Target, a DsrE/DsrF-like family protein from Gammaproteobacteria: MAKDSNDPTRRQFLAGAGGLAGALVLTPTVRAAEDRPSFPGEDPEVRIVFQINRDDPDYYGQILFSMGEILRQLDNQARLVAVGFGPGLRMLLKDPPETVSGELSDRIRSLMVYDADFRACRNTMDAMGLTDEELLDGVSPVPAGVLEMAQLQQEGYSYVAW
Starting minibinder: DDDELSEEEEKKILEQLKEKFKKFLKKYMDYFDDGHKHDDGHKKYLKDLLKGVEDLNDELSEKSKRFKHNKKELRKLRQKINKLRRNLRYLIAR

In silico complex, binder last:
């Protein structure tokens, strides 16, 4: 039984008297500056690696949705890497099969705006007769997907599978 | 004399630019979560967002003229801004 969650949190974030006339400022509330990088890809609070090894649109959608949700929850302070191998490599193609909708490809491109990295297993590419030019722009080939997964975890990435 | 920025003044300006860009990233995430729709309302949203991001890019270019100590960090921020600009243009055009 978890018994540590009962402490009331007295965080009075911003009791600021919203609605004060003339004080309506559209500038975002700036958190107290700690002398740290505050931006995605520079000093992430979490590092997460995703395995993509099935050619299944629901599977793809769940992974991409989760990546977006992590970025939203952590205010973009996350380093996300997705490694495609086996049948899952097809999600990373410039001209993918019909199991990868244009919307799924658009989501991949959108996540790259937030510095999410998508990496493709060279061994899978070779087995499928694919070249680097058939990958979506921004996708990085790596020698072996399984090895990439292991190396990222040794660097402190948390592994998440669907 | 007054044209020179100290390293601390540059860092402050850089953080302000980053916070503005973060606001645009949040607005883009809302479009992402709404399913990348193509109707006229969503295209209008993307065009308005692109205009805001273009204005930020212009501000970065203007402020960069006075930077001396943190030019690499500005370049990194411009690269992130350009990723968003390129993607917005792609979505608007298709």
């Amino acid at each position: 039984m978890a018994k540590d969650s009962n402490d009331p949190t007295r965080r009075q974030f911003l009791a600021g008297a919203g609605g004060l006339a003339g004080a309506l400022v559209l500038t975002p509330t700036v958190r107290a500056a700690e002398d740290r990088p505050s931006f995605p890809g520079e000093d992430p609070e979490v590092r997460i690696v995703f395995q993509i090894n099935r050619d299944d649109p629901d599977y793809y959608g769940q992974i991409l949705f989760s990546m977006g949700e992590i970025l939203r929850q952590l205010d973009n302070q996350a380093r996300l890497v997705a490694v495609g191998f086996g049948p899952g490599l097809r999600m990373l193609l410039k001209d993918p099969p019909e199991t990868v909708s244009g919307e799924l490809s658009d989501r991949i491109r959108s996540l790259m705006v937030y510095d999410a990295d998508f990496r493709a297993c060279r061994n899978t590419m070779d087995a499928m007769g694919l070249t680097d030019e058939e990958l979506l722009d921004g996708v990085s080939p790596v020698p072996a997907g399984v090895l990439e997964m292991a190396q990222l975890q040794q660097e402190g990435y948390s592994y998440v599978a669907w | 004399d007054d044209d020179e920025l100290s390293e601390e003044e540059e860092k402050k300006i850089l953080e302000q630019l980053k916070e503005k860009f973060k606001k645009f990233l949040k607005k883009y995430m809302d479009y992402f979560d709404d399913g990348h729709k193509h109707d006229d309302g969503h295209k209008k949203y993307l065009k308005d967002l692109l205009k805001g991001v273009e204005d930020l890019n212009d501000e970065l270019s203007e402020k960069s003229k006075r930077f001396k100590h943190n030019k690499k960090e500005l370049r990194k921020l411009r690269q992130k801004i350009n990723k968003l600009r390129r993607n917005l243009r792609y979505l608007i055009a298709r």
The binding effects and structures described here were all predicted from structural models; none was measured.

The first mutant carried two swaps in the binder's helix 1, Phe21 to Tyr and Tyr28 to Ile. Phe21 had packed against the target's Phe39, while Tyr28 had rested on the target's Ser110 and Tyr114 and hydrogen-bonded to Ser110. The mutant was predicted to bind much worse than the starting design, which stayed the incumbent. The model found no dependable placement for it, so there were no new contacts to read. Ile28 had neither the ring nor the hydroxyl of Tyr, which may have mattered, but the pair was never split and the loss can't be assigned to either swap.

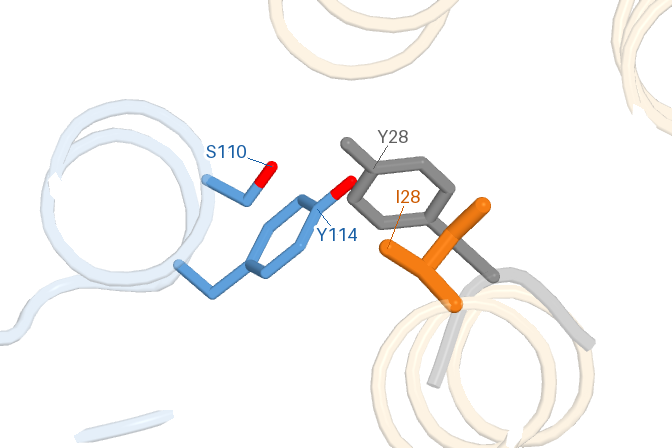
Close-up of Tyr28 to Ile near the target's Ser110 and Tyr114, with the old side chain in gray, the new one in orange and the target's residues in blue. These views use one predicted model apiece and draw its polar contacts as dashes; the text follows the consensus of the predictions, so the two can differ.

Position 28 changed again in the next mutant, this time Tyr28 to Met, together with its neighbor Met29 to Ser. In the incumbent, Tyr28 held the same contacts with Ser110 and Tyr114. Met29 packed on the target's Tyr114, and its backbone hydrogen-bonded to that residue. A large predicted loss followed, and the incumbent was kept. Once more the modelled complex was too uncertain to show what the new residues touched. Ser29 was smaller and more polar than Met, so it probably offered Tyr114 less greasy surface, though Met28 could equally have been at fault.

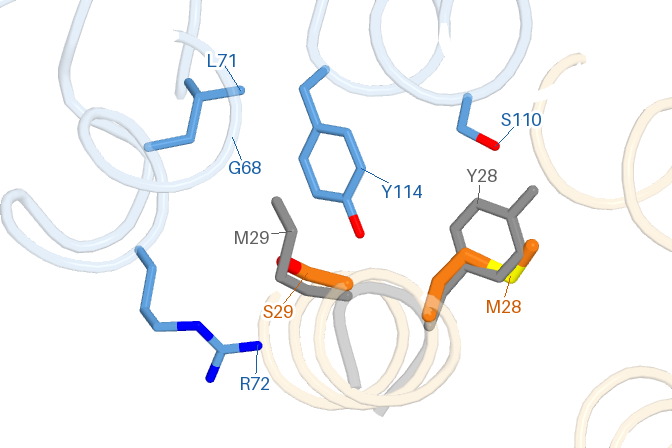
Close-up of Tyr28 to Met and Met29 to Ser, laid onto the earlier design's pose, near the target's Gly68, Leu71, Arg72, Ser110 and Tyr114.

A single swap came next, Arg94 to Phe, in the loop at the binder's C-terminal end. Arg94 had packed on the target's Asp106 and formed a salt bridge with it. Predicted affinity was far lower than the incumbent's, and Arg94 was retained. No reliable pose emerged for the mutant. The likely reason is charge: Phe could not replace the positive group that had paired with Asp106.

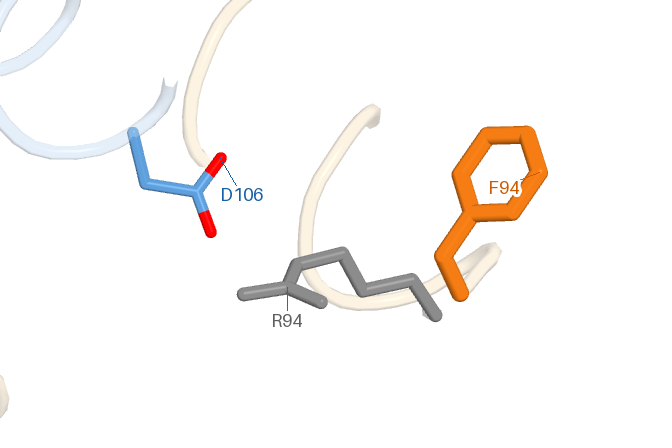
Close-up of Arg94 to Phe near the target's Asp106.

Two helix 1 residues that shared one target contact were then changed together, Lys18 to Gln and Phe21 to Glu. Both had packed on the target's Phe39. The mutant was expected to reduce affinity severely, so neither swap was carried forward. Its binding position could not be modelled with confidence. Putting a charged Glu where an aromatic ring had met another aromatic ring was a poor match on general grounds, but Lys18 had changed too, and the share of each remained open.

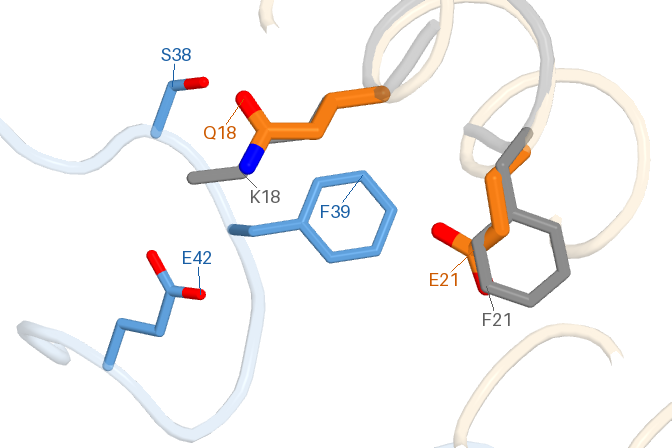
Close-up of Lys18 to Gln and Phe21 to Glu, laid onto the earlier design's pose, near the target's Ser38, Phe39 and Glu42.

The following mutant combined His36 to Lys, in the loop after helix 1, with Asn87 to Tyr in helix 3. His36 had packed on the target's Asp106, Arg107 and Ser110 and hydrogen-bonded to Ser110; Asn87 had packed on the target's Arg109 and Val113. The outcome was a large predicted loss against the incumbent, which still stood unchanged. With no trustworthy arrangement of the two chains, the new contacts stayed unknown. Lys36 brought a full positive charge close to Arg107, and Tyr87 was much bulkier than Asn; either could have hurt.

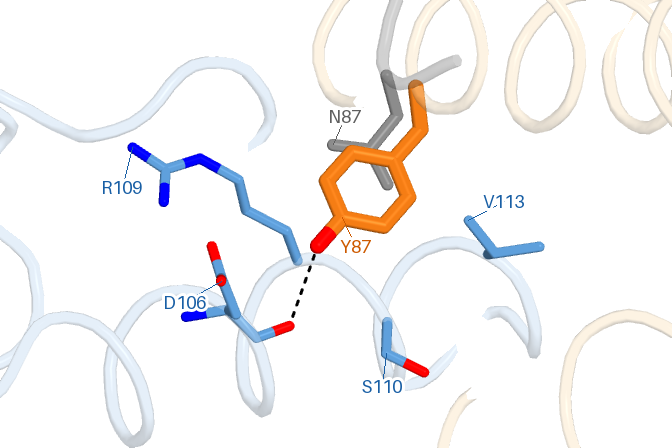
Close-up of Asn87 to Tyr near the target's Asp106, Arg109, Ser110 and Val113.

Leu25 to Phe in helix 1 was paired with Lys80 to Pro in helix 3. Leu25 had packed on the target's Pro40 and Tyr114, with a backbone hydrogen bond to Tyr114. Lys80 had packed on Phe39, hydrogen-bonded through its side chain to the backbone of Pro40, and formed a salt bridge with Asp115, all on the target. This double mutant was predicted to bind far worse, and the incumbent survived. The model could not place it convincingly. Pro generally disrupts a helix and carries no charge for Asp115, so it was a plausible culprit, but the larger Phe25 could not be cleared.

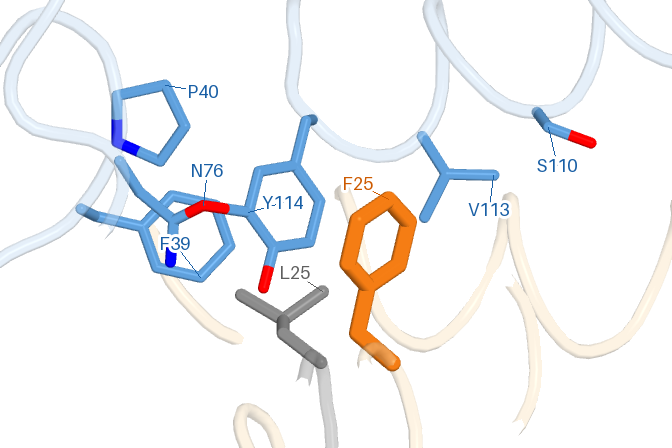
Close-up of Leu25 to Phe near the target's Phe39, Pro40, Asn76, Ser110, Val113 and Tyr114.

Another pair followed, Lys22 to His in helix 1 and His36 to Phe in the loop. Lys22 had made a salt bridge with the target's Asp75, and His36 held its contacts with Asp106, Arg107 and Ser110. Here the computation gave a predicted gain, and the double mutant became the incumbent. His22 hydrogen-bonded to Asp75 and packed on Asp75 and Asn76. Phe36 kept all three packing contacts and gave up only the hydrogen bond to Ser110, which the binder's Asn87 now supplied. Lys76 also came to pack on Phe39, while Lys80 lost its hydrogen bond to the backbone of Pro40. Phe36 probably suited the site as a flat, nonpolar ring, but the gain belonged to the pair.

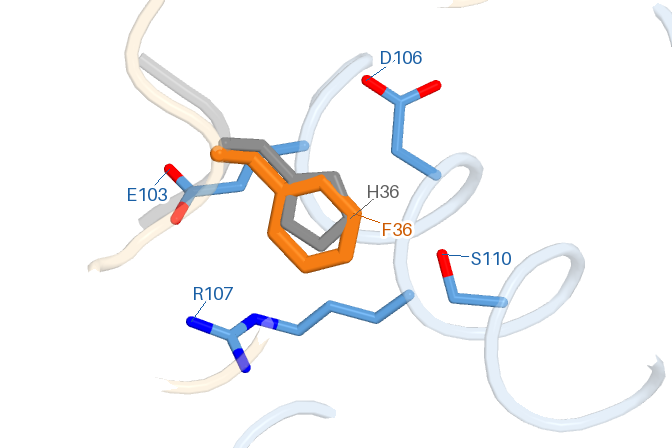
Close-up of His36 to Phe near the target's Glu103, Asp106, Arg107 and Ser110.

The next mutant tested the loop position alone, Phe36 to Lys, with His22 left in place. Phe36 was packing on the target's Asp106, Arg107 and Ser110. The swap was predicted to bind worse than the incumbent, so Phe36 stayed. Lys36 held no steady contact with the target, and His22, some distance away in sequence, lost its contacts with Asp75 and Asn76. Tyr28 picked up packing on Val113. Lys lacked the ring that had covered this patch, and its charge was probably unwelcome beside Arg107.

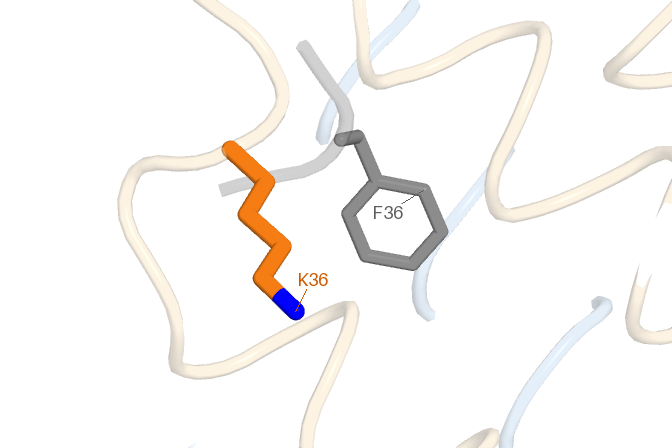
Close-up of Phe36 to Lys, with the old binder laid onto the new pose; no target residue is close enough to be drawn.

Helix 3 was probed with Lys83 to Asn. Lys83 had formed a salt bridge with the target's Asp115. Predicted affinity was lower, and the incumbent kept its Lys. Asn83 made only slight contact with the target's Val113. Being shorter and uncharged, it most likely could not stand in for the lost salt bridge.

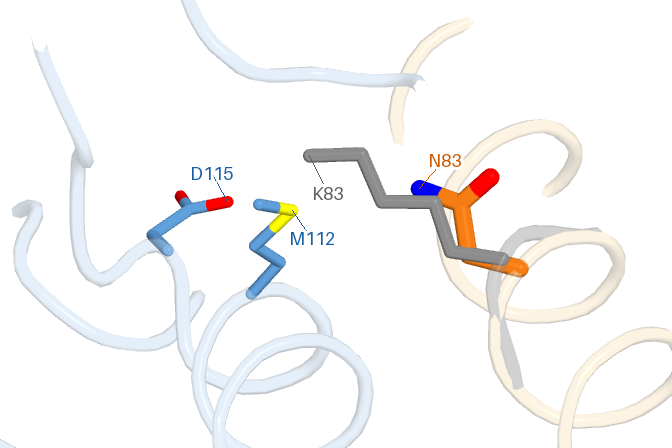
Close-up of Lys83 to Asn near the target's Met112 and Asp115.

Met29 to Leu and Lys80 to Glu were then introduced together. Met29 had packed on the target's Tyr114 and hydrogen-bonded to it through the backbone; Lys80 had packed on Phe39 and bridged to Asp115. The mutant was expected to reduce affinity greatly, and both original residues were kept. Its modelled pose was too unsure to interpret. Glu80 would have put a negative charge near the negative Asp115, the simpler explanation, yet the effect of Leu29 was not isolated.

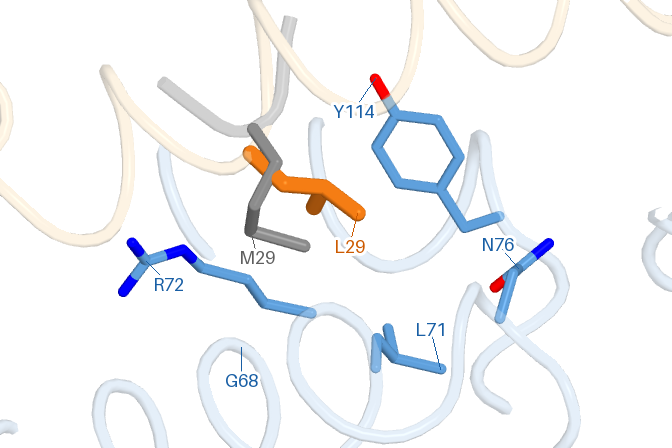
Close-up of Met29 to Leu near the target's Gly68, Leu71, Arg72, Asn76 and Tyr114.

Tyr28 to Phe, a swap that removed only a hydroxyl, was tried by itself. Tyr28 was still packing on the target's Ser110 and Tyr114 and hydrogen-bonding to Ser110. It brought a predicted gain over the incumbent and was carried forward. Phe28 kept the packing on both residues and lost the hydrogen bond, while Asn87 continued to hydrogen-bond to Ser110. Elsewhere, Met29 packed on Gly68 and the side chain of Lys83 hydrogen-bonded to the backbone of Met112, although Asp33 now sat near the like-charged Glu69. The ring seemed to matter here more than the hydroxyl.

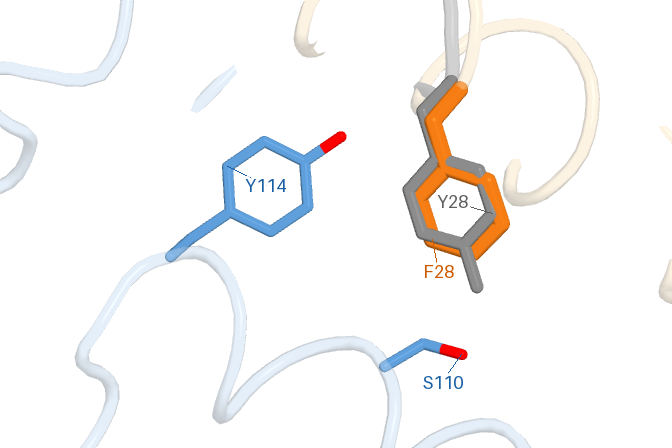
Close-up of Tyr28 to Phe near the target's Ser110 and Tyr114.

Near the end of helix 3, Leu91 to Val trimmed a side chain that had packed on the target's Asp106. The predicted loss was large, and Leu91 remained in the incumbent. No dependable pose was available. Val is slightly smaller and just as nonpolar, so the single known contact did not really explain so big an effect.

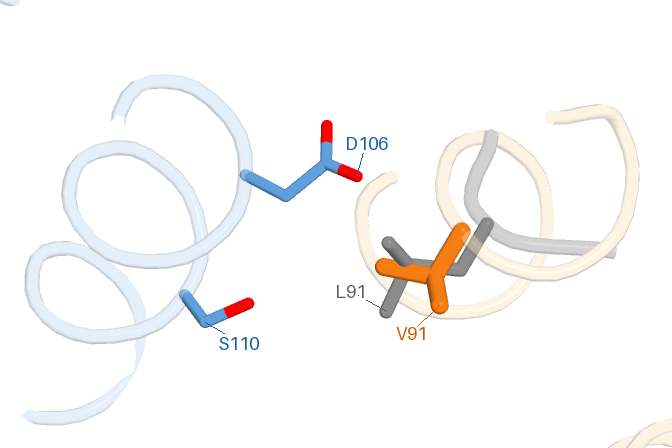
Close-up of Leu91 to Val, laid onto the earlier design's pose, near the target's Asp106 and Ser110.

Its neighbor was next, with Tyr90 to Met. Tyr90 had packed on the target's Arg109. Against the incumbent, this mutant was predicted to bind much worse and was dropped. Met90 still packed on Arg109, but Arg94 now lay close to that same positive residue. Packing by His22 on Asp75, and by Met29 and Phe32 on Gly68, disappeared. An aromatic ring may suit the arginine better than Met does, though the contact at position 90 itself was not lost.

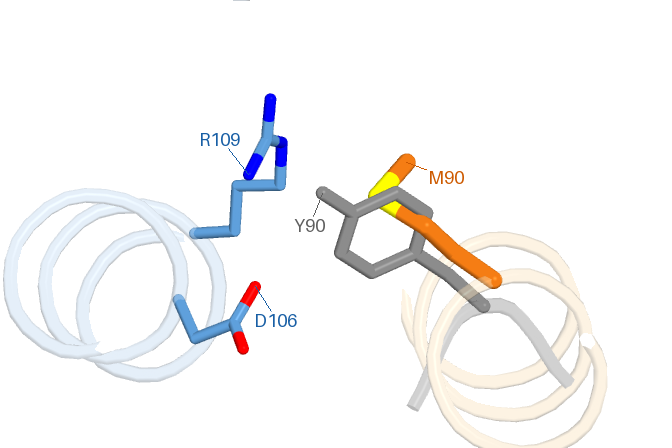
Close-up of Tyr90 to Met near the target's Asp106 and Arg109.

Two charged residues were replaced in one mutant, Glu15 to Ile in helix 1 and Arg94 to Leu in the C-terminal loop. Glu15 had packed on the target's Arg36 and formed a salt bridge with it; Arg94 had bridged to Asp106. Predicted affinity was far lower than the incumbent's, and both swaps were discarded. Ile15 still packed on Arg36, while Leu94 only grazed Asp106. Met29 lost its packing on Gly68, and the strain between Asp33 and Glu69 was relieved. Losing two salt bridges at once was the likely cause, with no way to weigh one against the other.

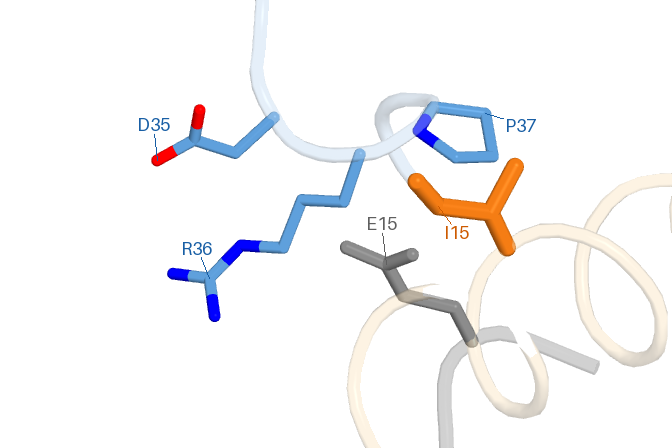
Close-up of Glu15 to Ile near the target's Asp35, Arg36 and Pro37.

Lys27 to Val in helix 1 and Lys51 to Gly in helix 2 formed another pair. Neither lysine had held a steady contact with the target. The mutant showed a predicted gain and replaced the incumbent. Val27 and Gly51 made no steady contact either. Phe32 shifted its packing from Gly68 to Tyr114, and His38 gained a hydrogen bond to Asp106, while Lys76 lost a salt bridge with the target's Glu42. These changes were indirect, and the contacts did not explain the improvement or show which swap mattered.

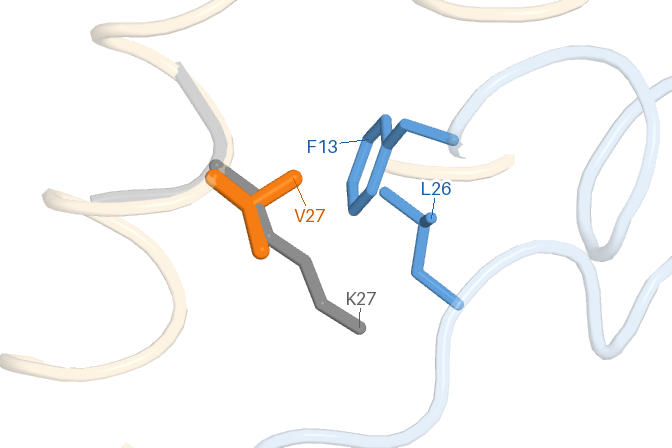
Close-up of Lys27 to Val, with the old binder laid onto the new pose, near the target's Phe13 and Leu26.

That mutant was the overall best. It combined Lys22 to His, Lys27 to Val, Tyr28 to Phe, His36 to Phe and Lys51 to Gly, and its predicted affinity was far higher than that of the starting design.
Best design: DDDELSEEEEKKILEQLKEKFHKFLKVFMDYFDDGFKHDDGHKKYLKDLLGGVEDLNDELSEKSKRFKHNKKELRKLRQKINKLRRNLRYLIAR

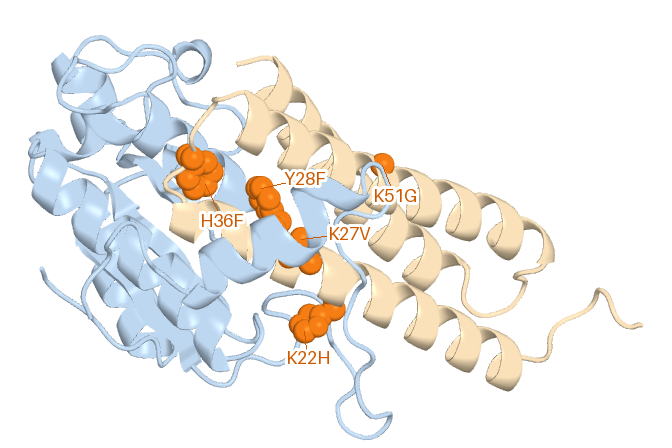
The whole final complex, with the target in pale blue, the binder in pale orange and the side chains that differ from the start as orange spheres.

Taken together, the predictions favor a binder that lays nonpolar and aromatic side chains along the target's Ser110 to Tyr114 stretch and surrounds them with matched charges. Position 28 had the clearest lesson: Phe was preferred to Tyr when tested alone, while Ile and Met appeared only in losing pairs. At position 36, facing Asp106, Arg107 and Ser110, an aromatic ring was favored and Lys lost both alone and in a pair; the gain from His to Phe came alongside His22, which met Asp75.

In helix 3, Lys83 was worth keeping opposite Asp115, as its swap to Asn alone was unfavorable. Lys80 faced the same acid, and Pro and Glu there both belonged to losing pairs, so its importance is likely but not isolated. Tyr90 on Arg109 and Leu91 on Asp106 tolerated no tested change, although the reason for Leu91 stayed unclear. Arg94 should remain positive for Asp106: Phe failed alone, and Leu failed beside the Glu15 swap.

Leu25 and Met29, both packed on Tyr114, are best left as nonpolar residues of their present kind, with the caution that they were only ever changed in pairs. The same caution covers Lys18 and Phe21 near Phe39, and Glu15 near Arg36. What the predictions advise against is removing a charge that has an opposite partner, placing Lys beside Arg107, or giving up the rings at positions 28, 36 and 90. Swaps away from the interface, such as those at 27 and 51, may still help, but contacts alone offer little guidance in choosing them.